A binder for the tail assembly chaperone must cover a surface of mixed chemistry, where aromatic and aliphatic side chains lie among charged ones. The problem is to displace water without leaving polar groups unpaired or atoms crowded. All structures here, and all gains, losses and ties, are computed rather than measured.

Target sequence: MGWAGGTSFFDGPLDLMLEYVPEDRRKEVIEKLYRTIRDGDWDTVDESSYFNLLVKYDIDGYGEYKTDPDYLAELSEEERAELEDETAESSTL

Starting minibinder, 74 residues: SVPFRRNMSEKEIKELIRQLSRENGLVVPSDMMVKRMARFLKLALEVVGKVIPDEKELFRVFKKIFFAFMKYFQ

The two are predicted to dock like this:
Amino acid sequence: MGWAGGTSFFDGPLDLMLEYVPEDRRKEVIEKLYRTIRDGDWDTVDESSYFNLLVKYDIDGYGEYKTDPDYLAELSEEERAELEDETAESSTL
Amino acid sequence: SVPFRRNMSEKEIKELIRQLSRENGLVVPSDMMVKRMARFLKLALEVVGKVIPDEKELFRVFKKIFFAFMKYFQ
Repeated sequence: MGWAGGTSFFDGPLDLMLEYVPEDRRKEVIEKLYRTIRDGDWDTVDESSYFNLLVKYDIDGYGEYKTDPDYLAELSEEERAELEDETAESSTL
Repeated sequence: SVPFRRNMSEKEIKELIRQLSRENGLVVPSDMMVKRMARFLKLALEVVGKVIPDEKELFRVFKKIFFAFMKYFQ
């Protein structure tokens, strides 16, 4: 699998922590978390909110999923709108 | 027993995780899982601590995150 299957080990904890993160600091926090998880050899990347944030912020190349039709087909309308809003901002010349 | 502080080290957080697990009658997670939780919680204290000045309220959020982790082991 290109990402971890079925685990939600830190999805709940992540959602709680992010309630306290201003929007303009979220990318920085997710980058720090990614490095922490990578160093810990976690296999927690899945259909979770964490994976969608890696895609949104293009962490370690995950931004490539923004144009992956299989990935996009699995997103809810809310998740897709959030992703497309960031993509529109990033695509300005 | 380990008292809660906003600037705890990873080692101190690991000890607090084990203490909270025992105090609440929960299975103490493996050393690997405790390490992963402590690294996450250390980041969470830095992040949440910037917006919560009251240490009692910060500990309450710390515990909410701890219990969210522990649901995984139940």

The binder meets the target mainly through helices 2 and 3. Each design makes replacements in the best binder so far, the template, and is compared with it.

## Design 1: Position 50

Per the model, Lys50 to Glu moves binding neither up nor down. On helix 2, lysine sits near the like charge of target Arg25, whereas glutamate forms a salt bridge with it. Binder Val47 loses contact with target Met17, perhaps offsetting the benefit. The template stays.

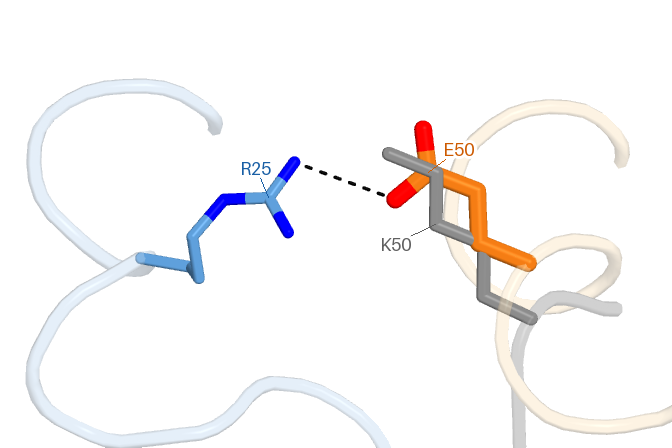
Lys50 to Glu beside target Arg25, with the old side chain gray, the new orange and the target blue. The close-ups each come from a single predicted structure, whose polar contacts are dashed; a bond that most other predictions lack is treated as absent in the text.

## Design 2: Positions 36, 39, 44 and 48

With Arg36 to Phe, Arg39 to Leu, Ala44 to Leu and Val48 to Trp, predicted affinity is far lower. The original helix 2 residues touch target Trp42, Thr36, Met17 and Tyr20, respectively. No reliable complex emerges, so crowding at 44 and 48 is only a possible cause.

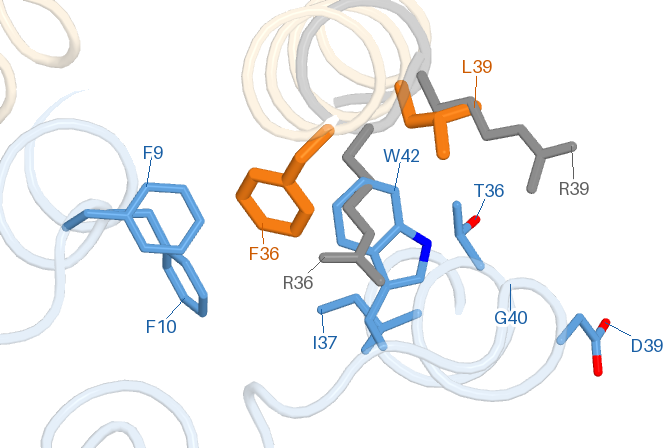
Arg36 to Phe and Arg39 to Leu near target Thr36 and Trp42.

## Design 3: Positions 44, 47, 51 and 68

Calculations indicate that Ala44 to Ile, Val47 to Lys, Val51 to Lys and Ala68 to Gly strongly disfavor complex formation. The original residues cover target Met17, Val29, Tyr20 and Pro13; the variant's placement is uncertain. Lysine is costly to bury and glycine can loosen helix 3, so either may contribute.

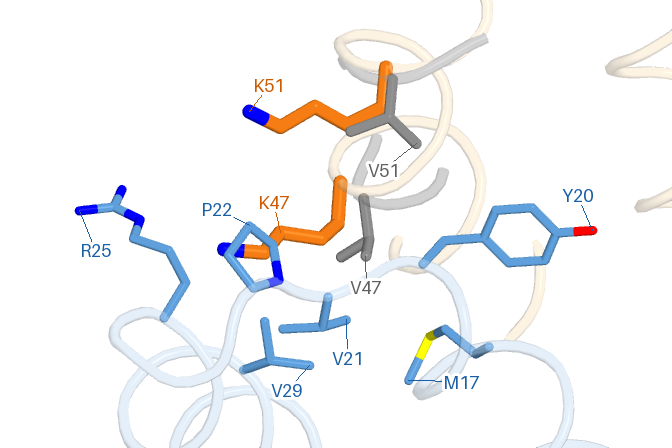
Val47 to Lys and Val51 to Lys, overlaid on the template's pose near target Tyr20, Arg25 and Val29.

## Design 4: Positions 37, 44, 47 and 61

In this model, Met37 to Tyr, Ala44 to Glu, Val47 to Arg and Val61 to Glu leave the binder much worse at binding. No dependable arrangement is found. Charges replace nonpolar groups facing target Met17, Val29 and Tyr20, which probably cannot compensate them for shedding water.

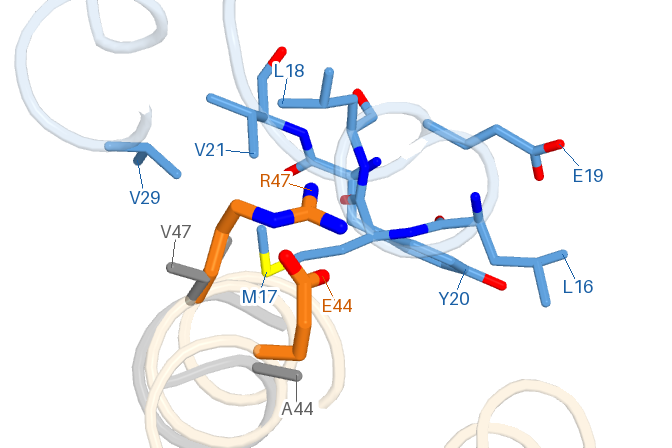
Val47 to Arg and Ala44 to Glu, overlaid on the template's pose near target Met17 and Val29.

## Design 5: Positions 33, 44, 61 and 73

Met33 to Phe, Ala44 to Val, Val61 to Met and Phe73 to Trp are predicted to spare affinity. Phe33 keeps target Phe9, Val44 keeps target Met17, and Met61 reaches target Met17 as well as Tyr20. Trp73, however, leaves target Phe9, and the binder shifts, costing its Phe40 some packing. These changes may cancel, and none is kept.

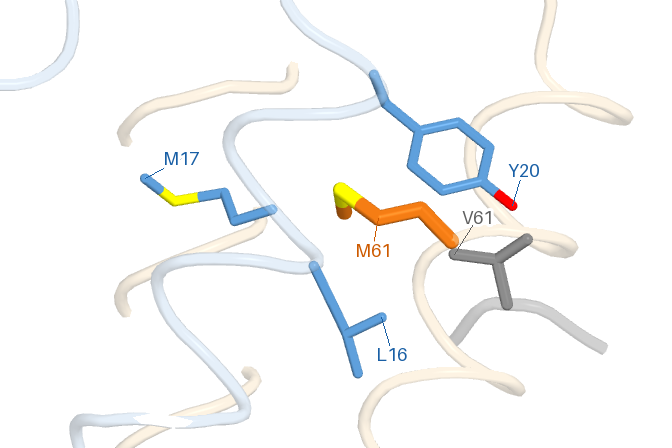
Val61 to Met beside target Leu16, Met17 and Tyr20.

## Design 6: Position 69

After Phe69 to Tyr, modelled binding holds level. This helix 3 ring still rests on target Phe9 and Pro13 but loses Phe10. The added hydroxyl seems tolerated without being useful, and phenylalanine stays.

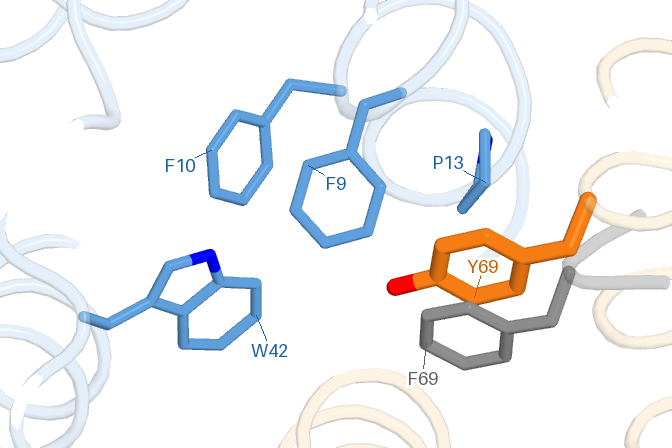
Phe69 to Tyr beside target Phe9, Phe10 and Pro13.

## Design 7: Positions 47, 48, 51 and 73

The variant with Val47 to Asp, Val48 to Met, Val51 to Leu and Phe73 to Val has lower computed affinity. Asp47 pairs with target Arg25 and Lys32 but gives up Met17, which binder Met48 now reaches. Leu51 only grazes target Tyr20, while Val73 retains target Phe9. The salt bridges may not repay placing a carboxylate against target Val29.

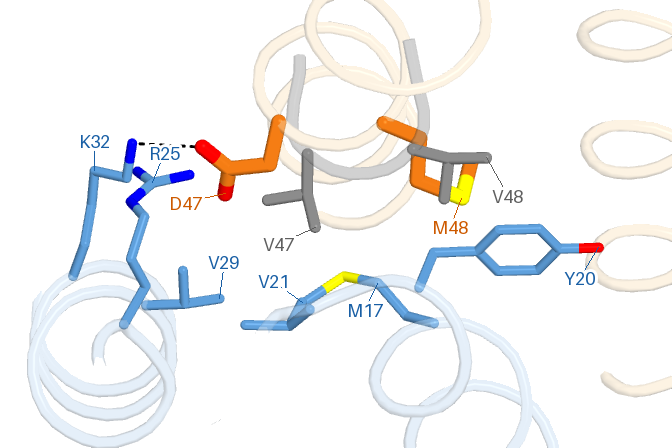
Val47 to Asp and Val48 to Met near target Met17, Arg25 and Lys32.

## Design 8: Position 72

Calculations find Tyr72 to His neutral toward complex formation. The smaller ring, near the end of helix 3, loses target Ser8 but keeps Phe9, which may be the more useful contact. Tyrosine remains.

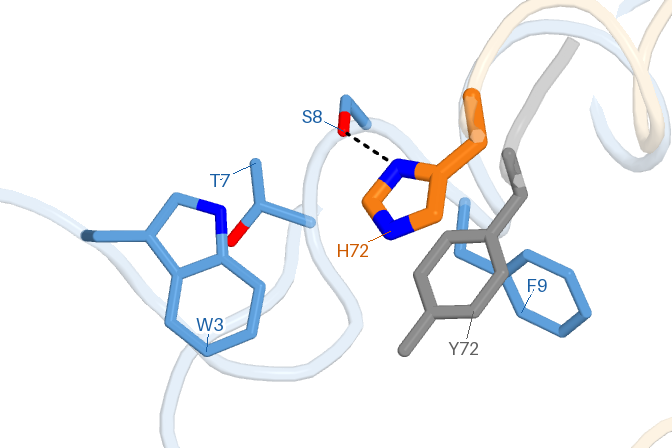
Tyr72 to His beside target Ser8 and Phe9.

## Design 9: Positions 43, 51, 56 and 61

Leu43 to Ile, Val51 to Gln, Lys56 to Asp and Val61 to Ile leave modelled binding no better or worse. Ile43 keeps target Lys32 and Leu33 and adds Thr36, positions 51 and 61 still meet target Tyr20, and 56 has no lasting partner. Largely conserved packing plausibly explains the tie, and the template stands.

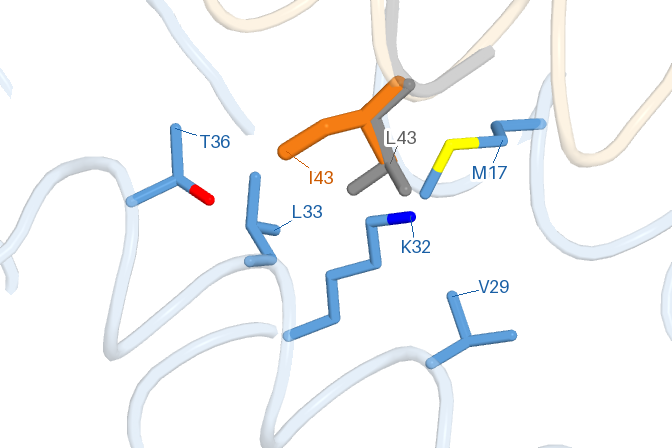
Leu43 to Ile beside target Lys32, Leu33 and Thr36.

## Design 10: Position 51

Val51 to Glu is expected to preserve affinity. At the end of helix 2, glutamate trades target Tyr20 for contact with Pro22 and a salt bridge to Arg25. The exchange appears even and is not adopted.

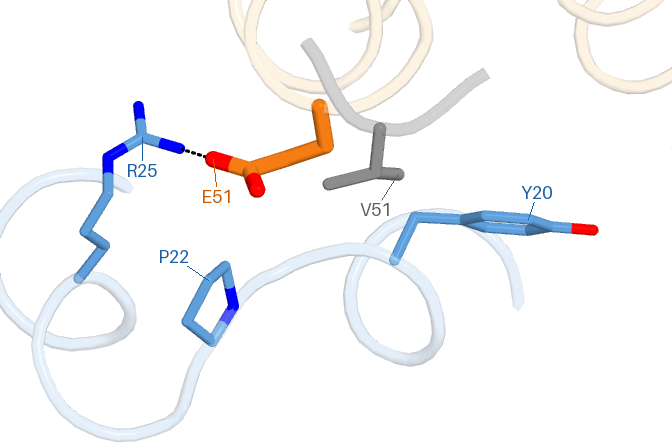
Val51 to Glu near target Tyr20, Pro22 and Arg25.

## Design 11: Positions 14, 36, 39 and 50

Predicted binding moves upward with Lys14 to Glu, Arg36 to Tyr, Arg39 to Gln and Lys50 to Glu. Tyr36 maintains packing against target Trp42, Gln39 exchanges target Thr36 for a hydrogen bond to that tryptophan, and Glu50 pairs with target Arg25. Position 14, on helix 1, has no steady partner. Reduced positive charge may suit this acidic target, but no replacement can be singled out, and Glu50 alone gave no gain. All four enter the template.

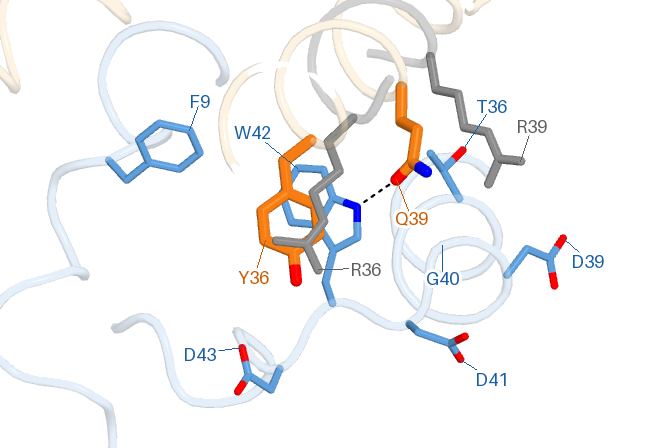
Arg36 to Tyr and Arg39 to Gln near target Thr36 and Trp42.

## Design 12: Positions 36, 43, 44 and 69

With Tyr36 to Glu, Leu43 to Glu, Ala44 to Asp and Phe69 to Leu, computed affinity is far lower. The binder cannot be placed reliably. Acids replace residues that covered target Trp42, Leu33 and Met17, and the ring against target Phe9 disappears, probably dismantling much of the nonpolar interface.

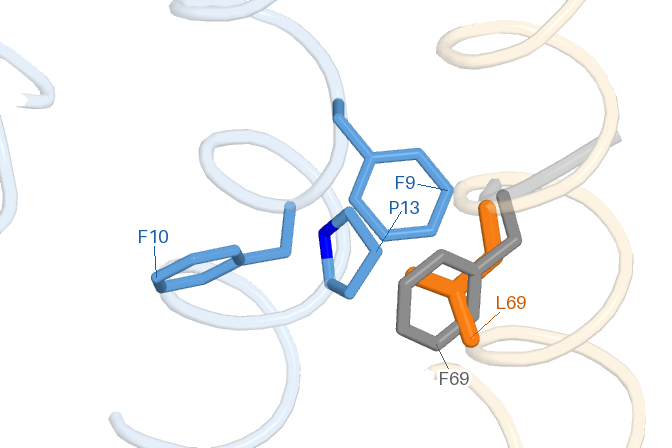
Phe69 to Leu, overlaid on the template's pose near target Phe9, Phe10 and Pro13.

## Design 13: Positions 34, 36, 54 and 64

Val34 to Ile, Tyr36 to Arg, Asp54 to Ser and Lys64 to Arg are together calculated to be neutral. Arg36 keeps target Trp42 and adds Phe9 and a salt bridge to Asp43. Arg64 adds polar links to target Glu19 and Tyr20, while 34 and 54 remain disengaged. The added contacts do not explain the tie, and nothing is carried forward.

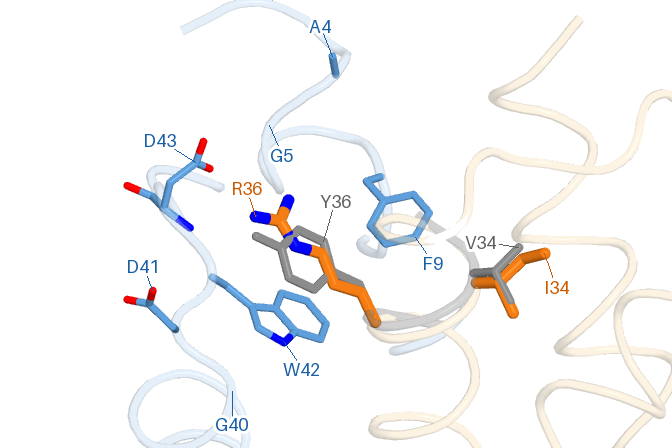
Tyr36 to Arg and Val34 to Ile, with target Phe9, Trp42 and Asp43.

## Design 14: Positions 36, 37, 39 and 61

In the model, Tyr36 to Leu, Met37 to Leu, Gln39 to Val and Val61 to Tyr leave binding worse. Leu36 adds target Phe9 and Phe10, and Tyr61 keeps target Tyr20. However, Val39 trades the hydrogen bond to target Trp42 for packing against Thr36, and position 37 stops brushing target Phe9. Either loss could contribute.

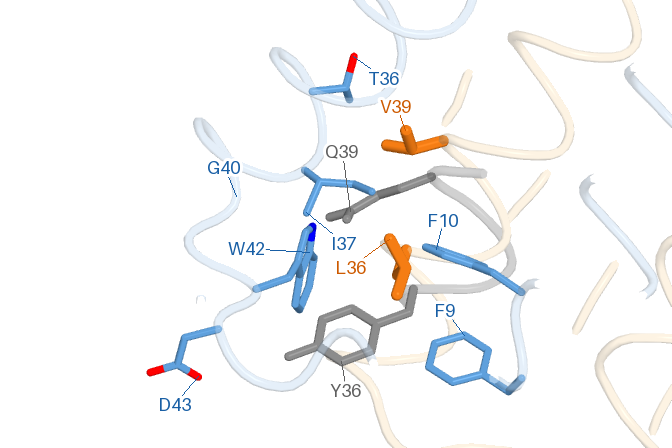
Tyr36 to Leu and Gln39 to Val near target Phe9, Thr36 and Trp42.

## Design 15: Positions 26 and 39

Leu26 to Gly and Gln39 to Arg boost predicted affinity. The restored arginine leaves target Trp42 to lie against Thr36, hydrogen bond to its backbone and pair with target Asp39. Binder Tyr36 also gains target Ile37. These contacts offer an explanation, although position 26, in a loop with no steady target contact, could act indirectly. Both replacements are kept.

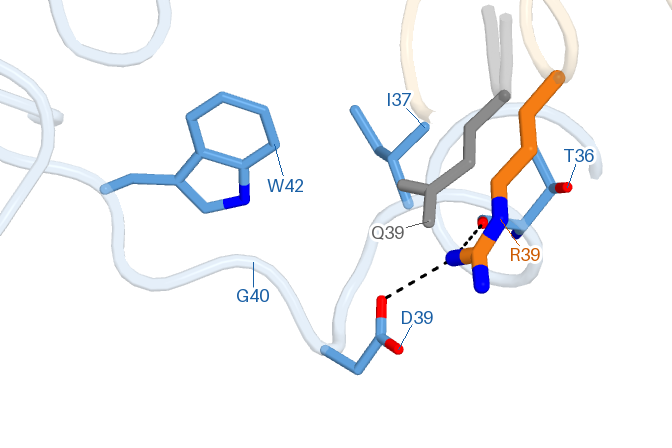
Gln39 to Arg near target Thr36, Asp39 and Trp42.

## Design 16: Positions 35 and 37

Modelled binding drops sharply after Lys35 to His and Met37 to Tyr. His35 loses a glancing contact with target Asp39, while Tyr37 still meets target Phe9. Binder Met33, Tyr36 and Leu43 lose target Phe9, Ile37 and Met17, respectively, suggesting that helix 2 sits less snugly.

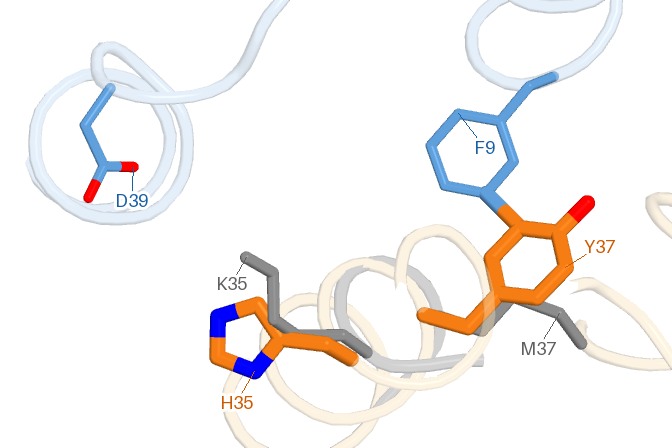
Met37 to Tyr and Lys35 to His, with target Phe9 and Asp39.

## Design 17: Position 64

The Lys64 to Arg variant has higher predicted affinity. Lysine on helix 3 only skims target Leu16, whereas arginine lies against it and hydrogen bonds to target Tyr20, probably helped by its longer reach and broad guanidinium group. In design 13, the other replacements or the different template may have masked this benefit. Arg64 joins the template.

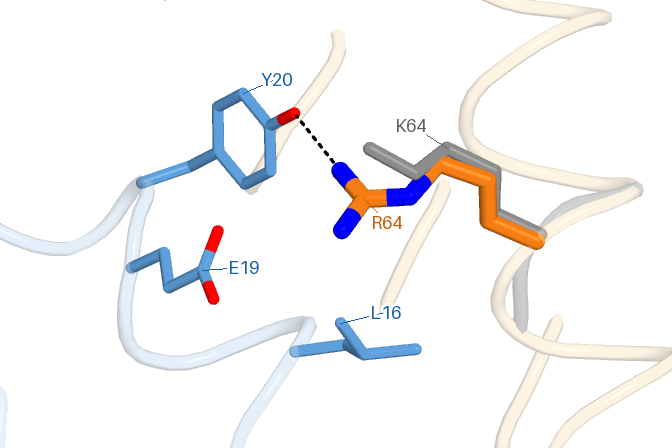
Lys64 to Arg near target Leu16, Glu19 and Tyr20.

## Design 18: Positions 50 and 65

Calculations indicate that Glu50 to Lys and Ile65 to Ser strongly disfavor the complex. The salt bridge to target Arg25 disappears. Isoleucine covered target Pro13, Leu16 and Met17, while small, polar serine scarcely reaches the first two. Since position 50 made little difference in design 1, lost packing is the likelier cause, though it is not isolated.

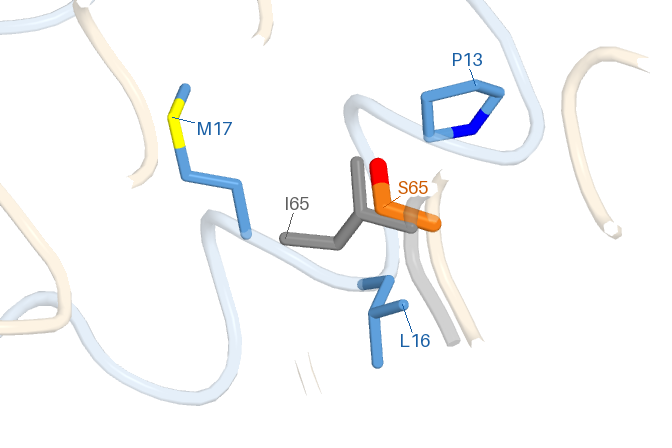
Ile65 to Ser beside target Pro13, Leu16 and Met17.

## What the target asks of a binder

Design 17 is the best overall, with far better predicted binding than the start. It carries Lys14 to Glu, Leu26 to Gly, Arg36 to Tyr, Lys50 to Glu and Lys64 to Arg, and its interface is modelled with confidence.

Final sequence: SVPFRRNMSEKEIEELIRQLSRENGGVVPSDMMVKYMARFLKLALEVVGEVIPDEKELFRVFKRIFFAFMKYFQ

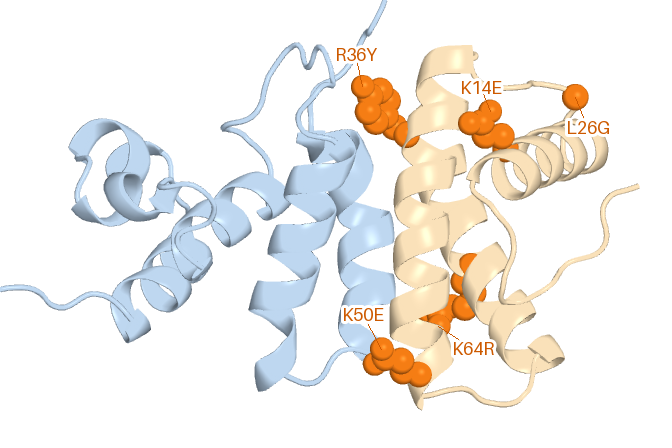
The final complex, with the target pale blue, the binder pale orange and side chains that differ from the start as orange spheres.

The predictions favor a nonpolar center. Binder Phe40, Leu43, a small residue at 44, Val47, Ile65 and Ala68 cover the target's patch around Pro13, Met17, Val29 and Leu33. Binder Met37 and rings at 69, 72 and 73 surround target Phe9, while aliphatic residues at 48, 52 and 61 meet target Tyr20. Binder position 51 also accepts polar side chains.

Around this center, they favor polar groups with definite partners: Tyr36 packed against target Trp42 and hydrogen bonded to Asp39 and the Gly40 backbone, Arg39 reaching target Thr36 and Asp39, Glu50 facing target Arg25, and Arg64 spanning target Leu16 and Tyr20. Only Arg64 shows a benefit on its own. The predictions disfavor designs that put charge at binder positions 43, 44 or 47, serine at 65 or tyrosine at 37, although each warning comes from combined replacements.